The target is an aminoglycoside 6-adenylyltransferase from the Terrabacteria group, a bacterial enzyme that inactivates streptomycin. The sequence used here may cover only one domain.

Target sequence: MRSEQEMLELIVHTAKDNDHIRAAMINGSRVNPNAQRDIFQDFDIIYFVTDIDSFTNDHTWIERFGEIMILQMPEAMGDPPATNDGHFAYLMQFMDGNRIDLTLFSLAKLSEF

The site spans a helix near the N-terminus, a neighbouring strand and the loop that follows it. The binder is an antibody Fv, with residues numbered sequentially along each chain.

Starting antibody: VH: EVQLVESGGGLVKPGGSLKLSCTASGFTFSNYEMSWVRQTPEKRLEWVAFIDPDGSDAYYPDTVKGRFTISRDNAENTLYLQMSSLKSEDTAIYYCARFGNNAFDYWGLGTTLTVSS VL: DIQMTQSPSSLSASLGGRVTITCKASQDVFLYFAWYQHKPGKGPRLLIHYAYLLHPGIPSRFSGSGSGRDYSFSISNLEPEDVATYYCLQTQTASSFGAGTKLELK

Modelled complex:
């Protein structure tokens, strides 16, 4: 099972290294540095992006986050799919027990955030 | 939008007491750790109190431990700082801050405490 | 406790220029590192968190870098609104701030 630090480095460097990702929010790591807690396995991420389609036209880019056990994409699963709402989610459960809930959020809609 | 509004600052003599309040809006208050962070006259920033989302545990640096008490009322979206045995070194601007993204991600405008004879 | 050594304490630069501010932590703080802008009469503003990442709404002319104990923050294409004091923060253990850097324009 990958550590919190390993997961954070992966998440942060993915954002740093992609010019389409202009800002980010990352919650779900260590919540209080002075308290003992159960293992925190869920990461809630927002990447603020210039163009959602540059990511969603080929979903394989998410494989960089690890070996996925279960993938849900709520906006792609609807009838009809909700692909032009300014956000798109990848809900990822990994083989090692970690979980990433990733939302792509369009910079064009930042004032609505 | 996230908003934090502090109140209750003033002038107090050494040894006195004062209670600060902070009203929160624009987010689910009960989901976030909250903190008080102060800026001294020397422009130093220092964390002085931290509280868990449900108010169950509170944390303090040694400089204020035993004199300051942080609390919250999640039904009223309000954070408090009860200060007692005040010293001249406690003179500062006191900020209400939300803890998110492993940082103090949103702050109020601050309320000023002056401790002087 | 983790001590943060921020330098320089003040600096002066021209419009359109570039400045760099550094912080050194007494222990490894990894990605638990942030940069703030502070103007009188306002609350501090989070600019950079996780050492590298912009907070939403922050212009891309602000940037952060570093790892371990050594961290840098840069502002490119300086604007009049950048006149402020800048602080680093570690949140690895018991959160602590650098002493601040006052930025002025020539």
């Amino acid at each position: 099972m990958r550590s919190e630090q390993e997961m954070l480095e992966l998440i942060v460097h993915t954002a740093k290294d992609n010019d389409h990702i202009r800002a980010a929010m990352i919650n779900g790591s260590r919540v209080n540095p002075n308290a003992q807690r159960d293992i925190f396995q869920d990461f809630d991420i927002i990447y603020f992006v210039t163009d959602i389609d540059s990511f969603t036209n080929d979903h394989t880019w998410i494989e960089r986050f690890g070996e996925i056990m279960i993938l849900q994409m709520p906006e792609a699963m609807g009838d009809p799919p909700a692909t032009n709402d300014g956000h798109f989610a990848y809900l990822m459960q990994f083989m090692d027990g970690n979980r990433i809930d990733l939302t792509l959020f369009s910079l064009a809609k930042l004032s609505e955030f | 939008e996230v908003q934090l509004v502090e109140s209750g600052g003033g002038l107090v003599k050494p040894g006195g007491s004062l209670k600060l309040s902070c009203t929160a809006s624009g987010f689910t208050f009960s989901n976030y750790e909250m903190s008080w962070v102060r800026q001294t006259p020397e422009k130093r920033l220092e964390w002085v109190a931290f509280i868990d989302p449900d108010g169950s545990d509170a944390y303090y640096p040694d400089t204020v431990k035993g004199r300051f008490t942080i609390s919250r009322d999640n039904a009223e979206n309000t954070l408090y700082l009860q200060m007692s045995s005040l010293k001249s070194e406690d003179t500062a601007i006191y900020y209400c801050a939300r803890f998110g993204n492993n940082a103090f991600d949103y702050w109020g405008l601050g309320t000023t405490l002056t401790v002087s004879s | 406790d983790i001590q943060m050594t921020q330098s320089p304490s003040s600096l002066s630069a021209s419009l359109g220029g570039r400045v760099t501010i550094t912080c050194k932590a007494s222990q490894d703080v990894f990605l638990y590192f942030a940069w703030y802008q502070h103007k009188p009469g306002k609350g501090p503003r989070l600019l950079i968190h996780y050492a590298y990442l912009l907070h939403p709404g922050i212009p891309s002319r602000f940037s952060g870098s570093g790892s371990g104990r050594d961290y840098s923050f840069s502002i490119s294409n300086l604007e009049p609104e950048d006149v402020a004091t800048y602080y680093c923060l570690q949140t690895q253990t018991a959160s602590s701030f650098g002493a601040g850097t006052k930025l002025e324009l020539k």

At the outset, light-chain CDR1 and CDR2 cover the target's helix around Leu8 and Val12. Light-chain CDR2 and heavy-chain CDR3 hydrogen-bond to the backbone of the target's strand at Ala24 and Ile26, while heavy-chain CDR2 meets its loop at Asn32. All structures and binding outcomes here are computational predictions, and none has been measured.

The first variant combines heavy-chain Phe50Trp with light-chain Tyr50Ile and Tyr52Leu, and ranks about level with the starting design. Light-chain Ile50 still touches the target's Val12 but gives up Leu8 and Ile26, including the backbone hydrogen bond, while Leu52 keeps the old contacts. The larger heavy-chain Trp50 lies against the target's Asn32 and Pro33, possibly offsetting the loss. The starting design remains the current lead.

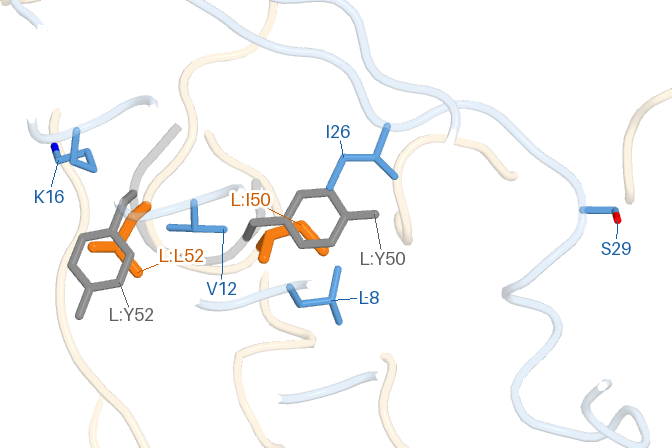
Light-chain Tyr50Ile and Tyr52Leu near target Val12, Lys16 and Ile26, with old side chains gray, new ones orange and target residues blue. The close-ups each come from a single predicted structure, whose polar contacts are dashed; the text counts only contacts that most of the models share.

With heavy-chain Phe50Tyr and Tyr59Leu plus light-chain Ala94His, predicted affinity is essentially unchanged. Heavy-chain Tyr50 gains a hydrogen bond to the target's Val31 backbone, and the light-chain His94 backbone gains one to Asn34. Leucine, lacking a hydroxyl, loses the bond to the target's Asn32. These exchanges may cancel, and none is kept.

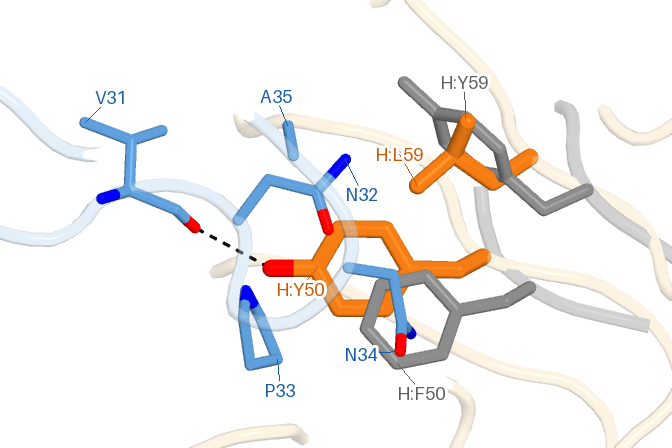
Heavy-chain Tyr59Leu and Phe50Tyr beside target Val31, Asn32, Pro33 and Asn34.

Heavy-chain Asn101Asp with light-chain Leu31Phe and Thr91Ala ranks far worse. The light-chain mutations add contacts with the target's Gln5 and Arg37, but heavy-chain Asp101 loses the hydrogen bond to its Ile26 backbone. Aspartate's side chain cannot donate a hydrogen bond as asparagine's can, and burying its charge may be costly.

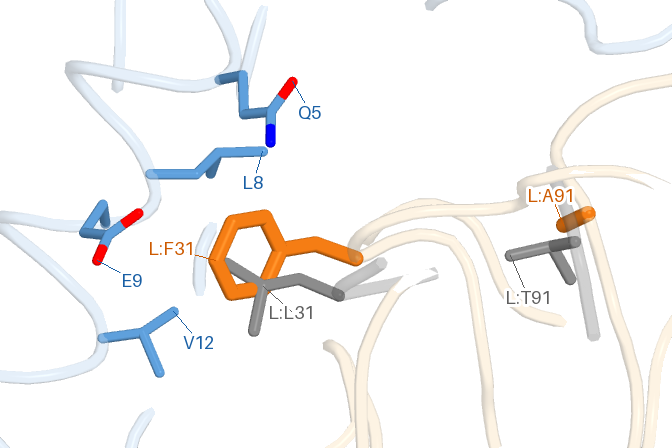
Light-chain Leu31Phe and Thr91Ala, with target Gln5, Leu8, Glu9 and Val12.

Heavy-chain Tyr59Thr, together with light-chain Leu31Val, Tyr50Lys and His55Phe, is predicted to diminish binding sharply. The complex cannot be modelled reliably, so the new contacts are unknown. One suspect is lysine's charge, placed where light-chain Tyr50 covered the target's hydrophobic Leu8, Val12 and Ile26.

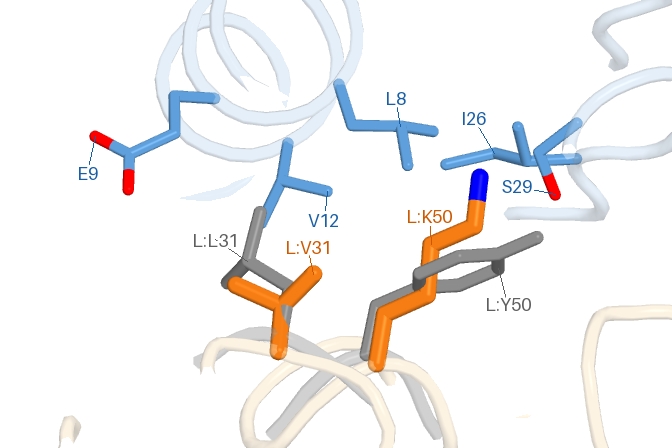
Light-chain Tyr50Lys and Leu31Val, overlaid on the earlier pose, near target Leu8, Val12 and Ile26.

Next, heavy-chain Tyr59Pro joins light-chain Leu31Ile, Tyr32Phe and Ala94Val, and predicted affinity increases. Light-chain Ile31 preserves leucine's contacts, Phe32 trades a hydrogen bond to the target's Glu4 for contact with Gln5, and Val94 only grazes the loop. Heavy-chain Pro59 loses the bond to the target's Asn32. The contacts do not readily explain the gain, but all four mutations pass into the current lead.

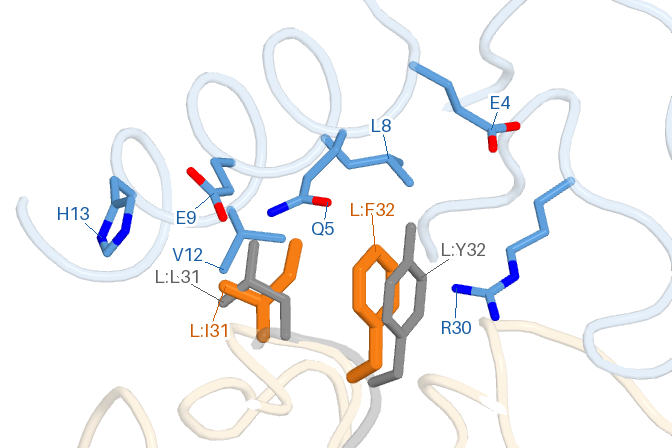
Light-chain Leu31Ile and Tyr32Phe beside target Glu4, Gln5, Leu8, Glu9 and Val12.

Reverting two of them, through heavy-chain Pro59Tyr and light-chain Phe32Tyr, ranks better and gives a new current lead. Neither tyrosine recovers its original hydrogen bond, so the reason is unclear. Light-chain Ile31 and Val94 are now the only differences from the start, showing that the proline and phenylalanine were unnecessary for the earlier gain.

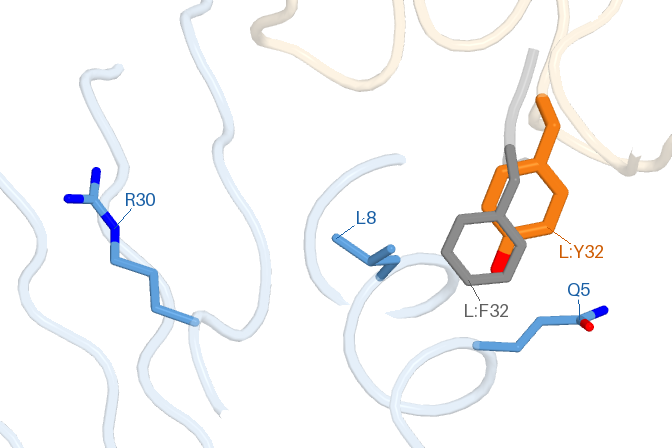
Light-chain Phe32Tyr near target Gln5, Leu8 and Arg30.

Predicted affinity decreases steeply with heavy-chain Asn31Ser and Asn101Gly plus light-chain Tyr32Phe. Heavy-chain position 31 has no stable contact either way, and light-chain Phe32 has already appeared in a lead. Suspicion therefore falls on heavy-chain Gly101, which loses the contact with the target's Met25 and the hydrogen bonds to Ile26 and Asn27.

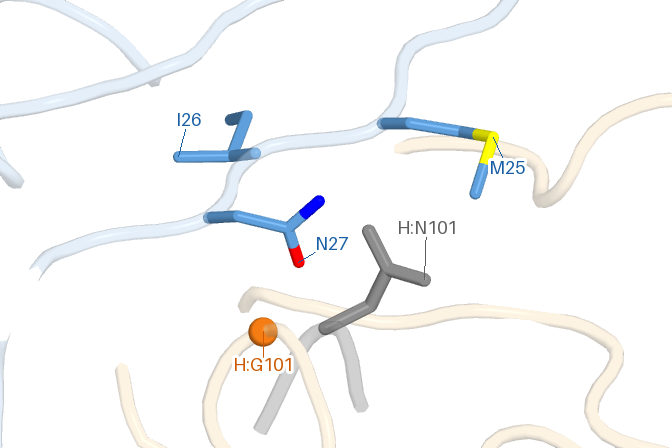
Heavy-chain Asn101Gly beside target Met25, Ile26 and Asn27.

A variant with light-chain Phe30Trp, Tyr50Asp, Tyr52Ser and Leu53Pro ranks far worse, and no dependable pose emerges. The three replaced CDR2 side chains all touched the target's Val12. Small polar or charged residues probably cover this patch poorly, and proline may distort the CDR.

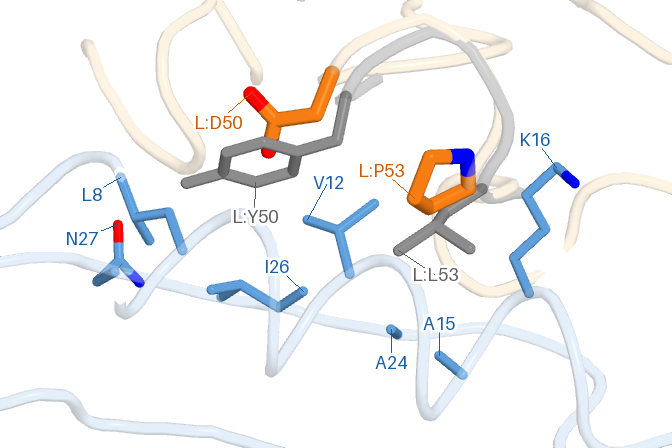
Light-chain Leu53Pro and Tyr50Asp, overlaid on the earlier pose, near target Leu8, Val12, Ala15 and Ile26.

Pairing light-chain Tyr32His and Tyr50Trp also brings a large predicted loss. Trp50 reproduces tyrosine's contacts, but His32 only skims the target. Nearby, light-chain Ile31 loses the target's Glu9, and Leu53 loses Ala15 and Lys16. The bulkier ring may displace its neighbours, though histidine could also be responsible.

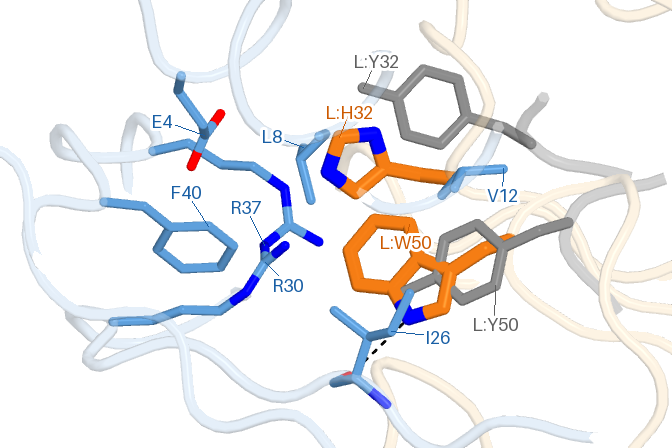
Light-chain Tyr50Trp and Tyr32His with target Glu4, Leu8, Val12 and Ile26.

Heavy-chain Arg98Gly with light-chain Ile31Ala, Leu53Pro and Leu54Ile is predicted to diminish binding greatly, leaving the antibody's placement uncertain. Alanine shortens a side chain that lay along the target's helix. Proline again enters light-chain CDR2, where it could disturb the backbone pairing between position 54 and the target's Ala24.

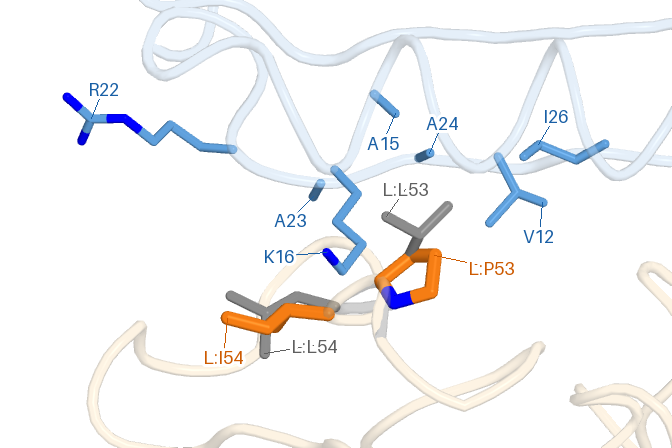
Light-chain Leu53Pro and Leu54Ile, overlaid on the earlier pose, near target Val12, Ala23 and Ala24.

Light-chain Ile31Thr, Tyr32Asn, His49Arg and Tyr50Leu together rank far worse, again without a trustworthy model. An aliphatic residue at light-chain 50 was tolerated in the first variant, so more polar residues facing the helix, or arginine beside the strand, may matter more.

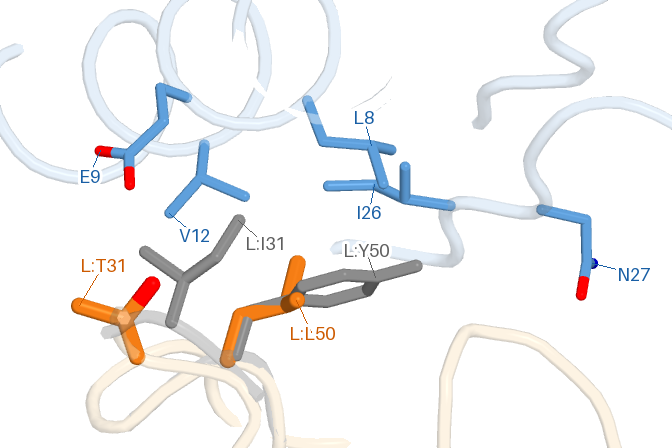
Light-chain Tyr50Leu and Ile31Thr, overlaid on the earlier pose, near target Leu8, Glu9, Val12 and Ile26.

When heavy-chain Asp57Thr accompanies light-chain Tyr50Arg and Leu53Phe, predicted affinity decreases sharply. No reliable complex is available to inspect. Like lysine and aspartate before it, arginine would bring a charge to the target's hydrophobic patch, although crowding by phenylalanine cannot be excluded.

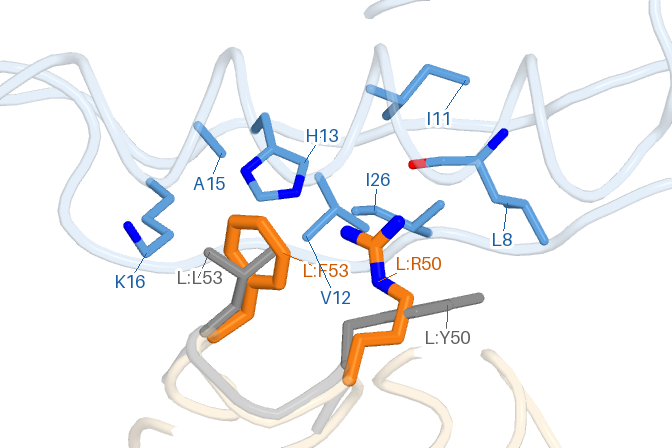
Light-chain Leu53Phe and Tyr50Arg, overlaid on the earlier pose, near target Leu8, Val12, Ala15 and Ile26.

Heavy-chain Asn101Asp returns with light-chain Ile31Phe and Tyr52Glu, and the variant ranks worse. Both new light-chain residues keep their predecessors' contacts, though Glu52 makes no salt bridge with the target's Lys16. Heavy-chain Asp101 loses the hydrogen bonds to the target's Ile26 and Asn27, a plausible cause. Phenylalanine accompanied it last time too, so their effects cannot be separated.

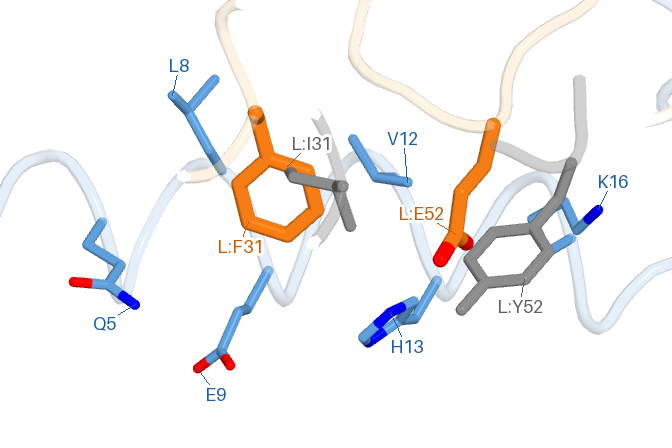
Light-chain Ile31Phe and Tyr52Glu beside target Leu8, Glu9, Val12 and Lys16.

Light-chain Ile31Leu, His49Leu and Leu54Trp are together predicted to boost binding. Leu31 holds the same helix contacts, and Trp54 keeps both the contact with the target's Ala23 and the backbone bond to Ala24. Leu49 gives up histidine's hydrogen bond, while light-chain Tyr32 regains its bond to the target's Glu4. Less polar surroundings for the strand may help, but no single mutation can be credited. This variant becomes the current lead.

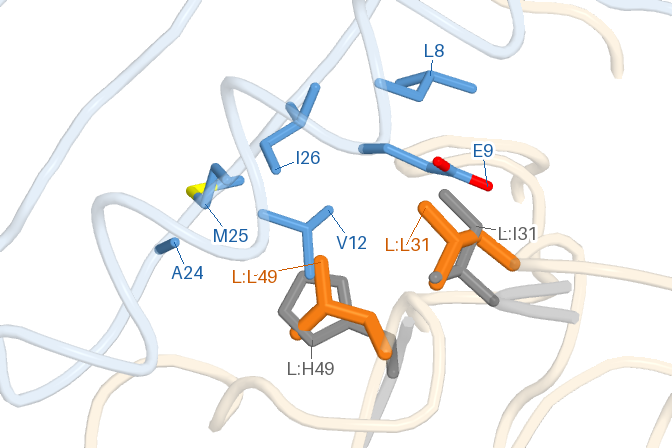
Light-chain Ile31Leu and His49Leu with target Leu8, Val12, Ala24, Met25 and Ile26.

Heavy-chain Asn101Trp with light-chain Phe30Ser ranks far worse. Tryptophan reaches further, to the target's Asp44 and Ile46, yet loses the hydrogen bond to the Ile26 backbone. Serine largely lets go of the target's Gln5. A broader set of contacts need not mean a better fit.

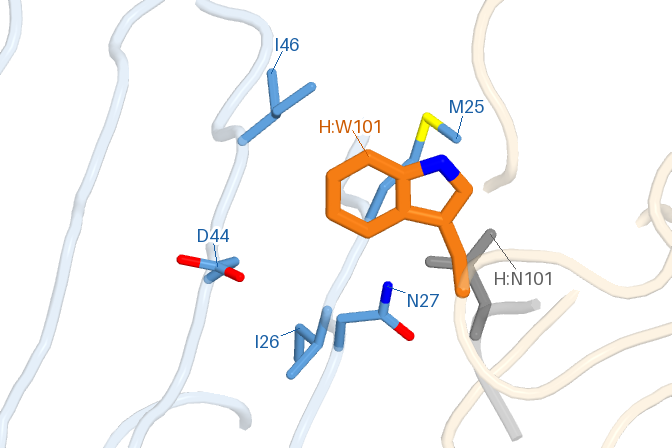
Heavy-chain Asn101Trp among target Met25, Ile26, Asn27, Asp44 and Ile46.

With light-chain Leu49His, Tyr52Thr, Thr91Ser and Val94Ala, predicted affinity decreases. His49 restores its bond to the target's Ala24 backbone, but Thr52 loses Val12, and the smaller residues at 91 and 94 slip away from the loop. Light-chain Leu31 and Leu53 also shed contacts, suggesting that looser coverage of the helix outweighs the recovered bond.

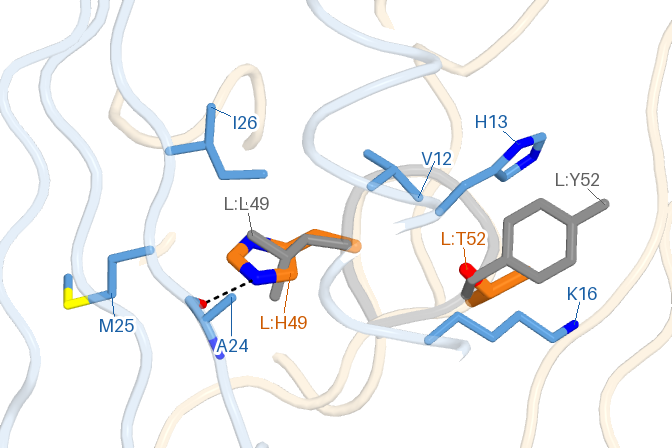
Light-chain Tyr52Thr and Leu49His near target Val12, Lys16 and Ala24.

The best design overall is the lead produced by light-chain Ile31Leu, His49Leu and Leu54Trp. It ranks far better than the start and has a confidently predicted interface, yet differs only by light-chain His49Leu, Leu54Trp and Ala94Val.

Final antibody: VH: EVQLVESGGGLVKPGGSLKLSCTASGFTFSNYEMSWVRQTPEKRLEWVAFIDPDGSDAYYPDTVKGRFTISRDNAENTLYLQMSSLKSEDTAIYYCARFGNNAFDYWGLGTTLTVSS VL: DIQMTQSPSSLSASLGGRVTITCKASQDVFLYFAWYQHKPGKGPRLLILYAYLWHPGIPSRFSGSGSGRDYSFSISNLEPEDVATYYCLQTQTVSSFGAGTKLELK

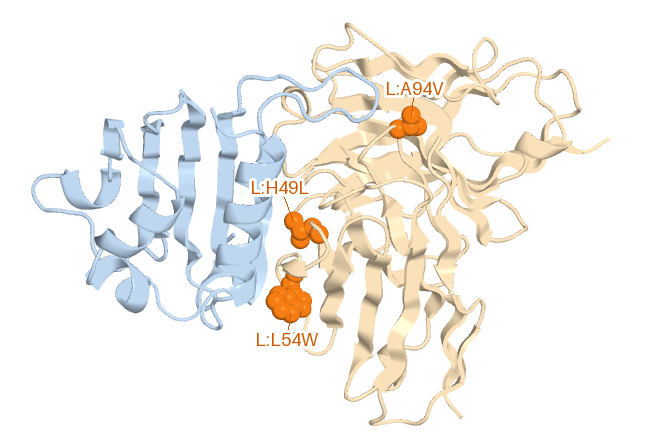
The final complex, with the target pale blue, the antibody pale orange and side chains that differ from the start as orange spheres.

For this target, the predictions favor hydrophobic coverage of Leu8, Val12 and Ile26, supplied by light-chain leucines at 31 and 53 and tyrosines at 50 and 52. Light-chain Phe30 and Tyr32 extend that coverage to the target's Gln5 and Glu4. Along the strand, they favor a small neutral hydrogen-bonding residue, heavy-chain Asn101, facing the target's Ile26, and a preserved backbone bond from light-chain 54 to its Ala24. Light-chain Leu49, Trp54 and Val94 are favored as a set. Heavy-chain 50 and 59, at the target's loop, appear more forgiving.

The predictions argue against charge at light-chain 50, proline at light-chain 53, small residues facing the helix and replacement of heavy-chain Asn101. Each was tried only alongside other mutations, so these cautions rest on recurring patterns.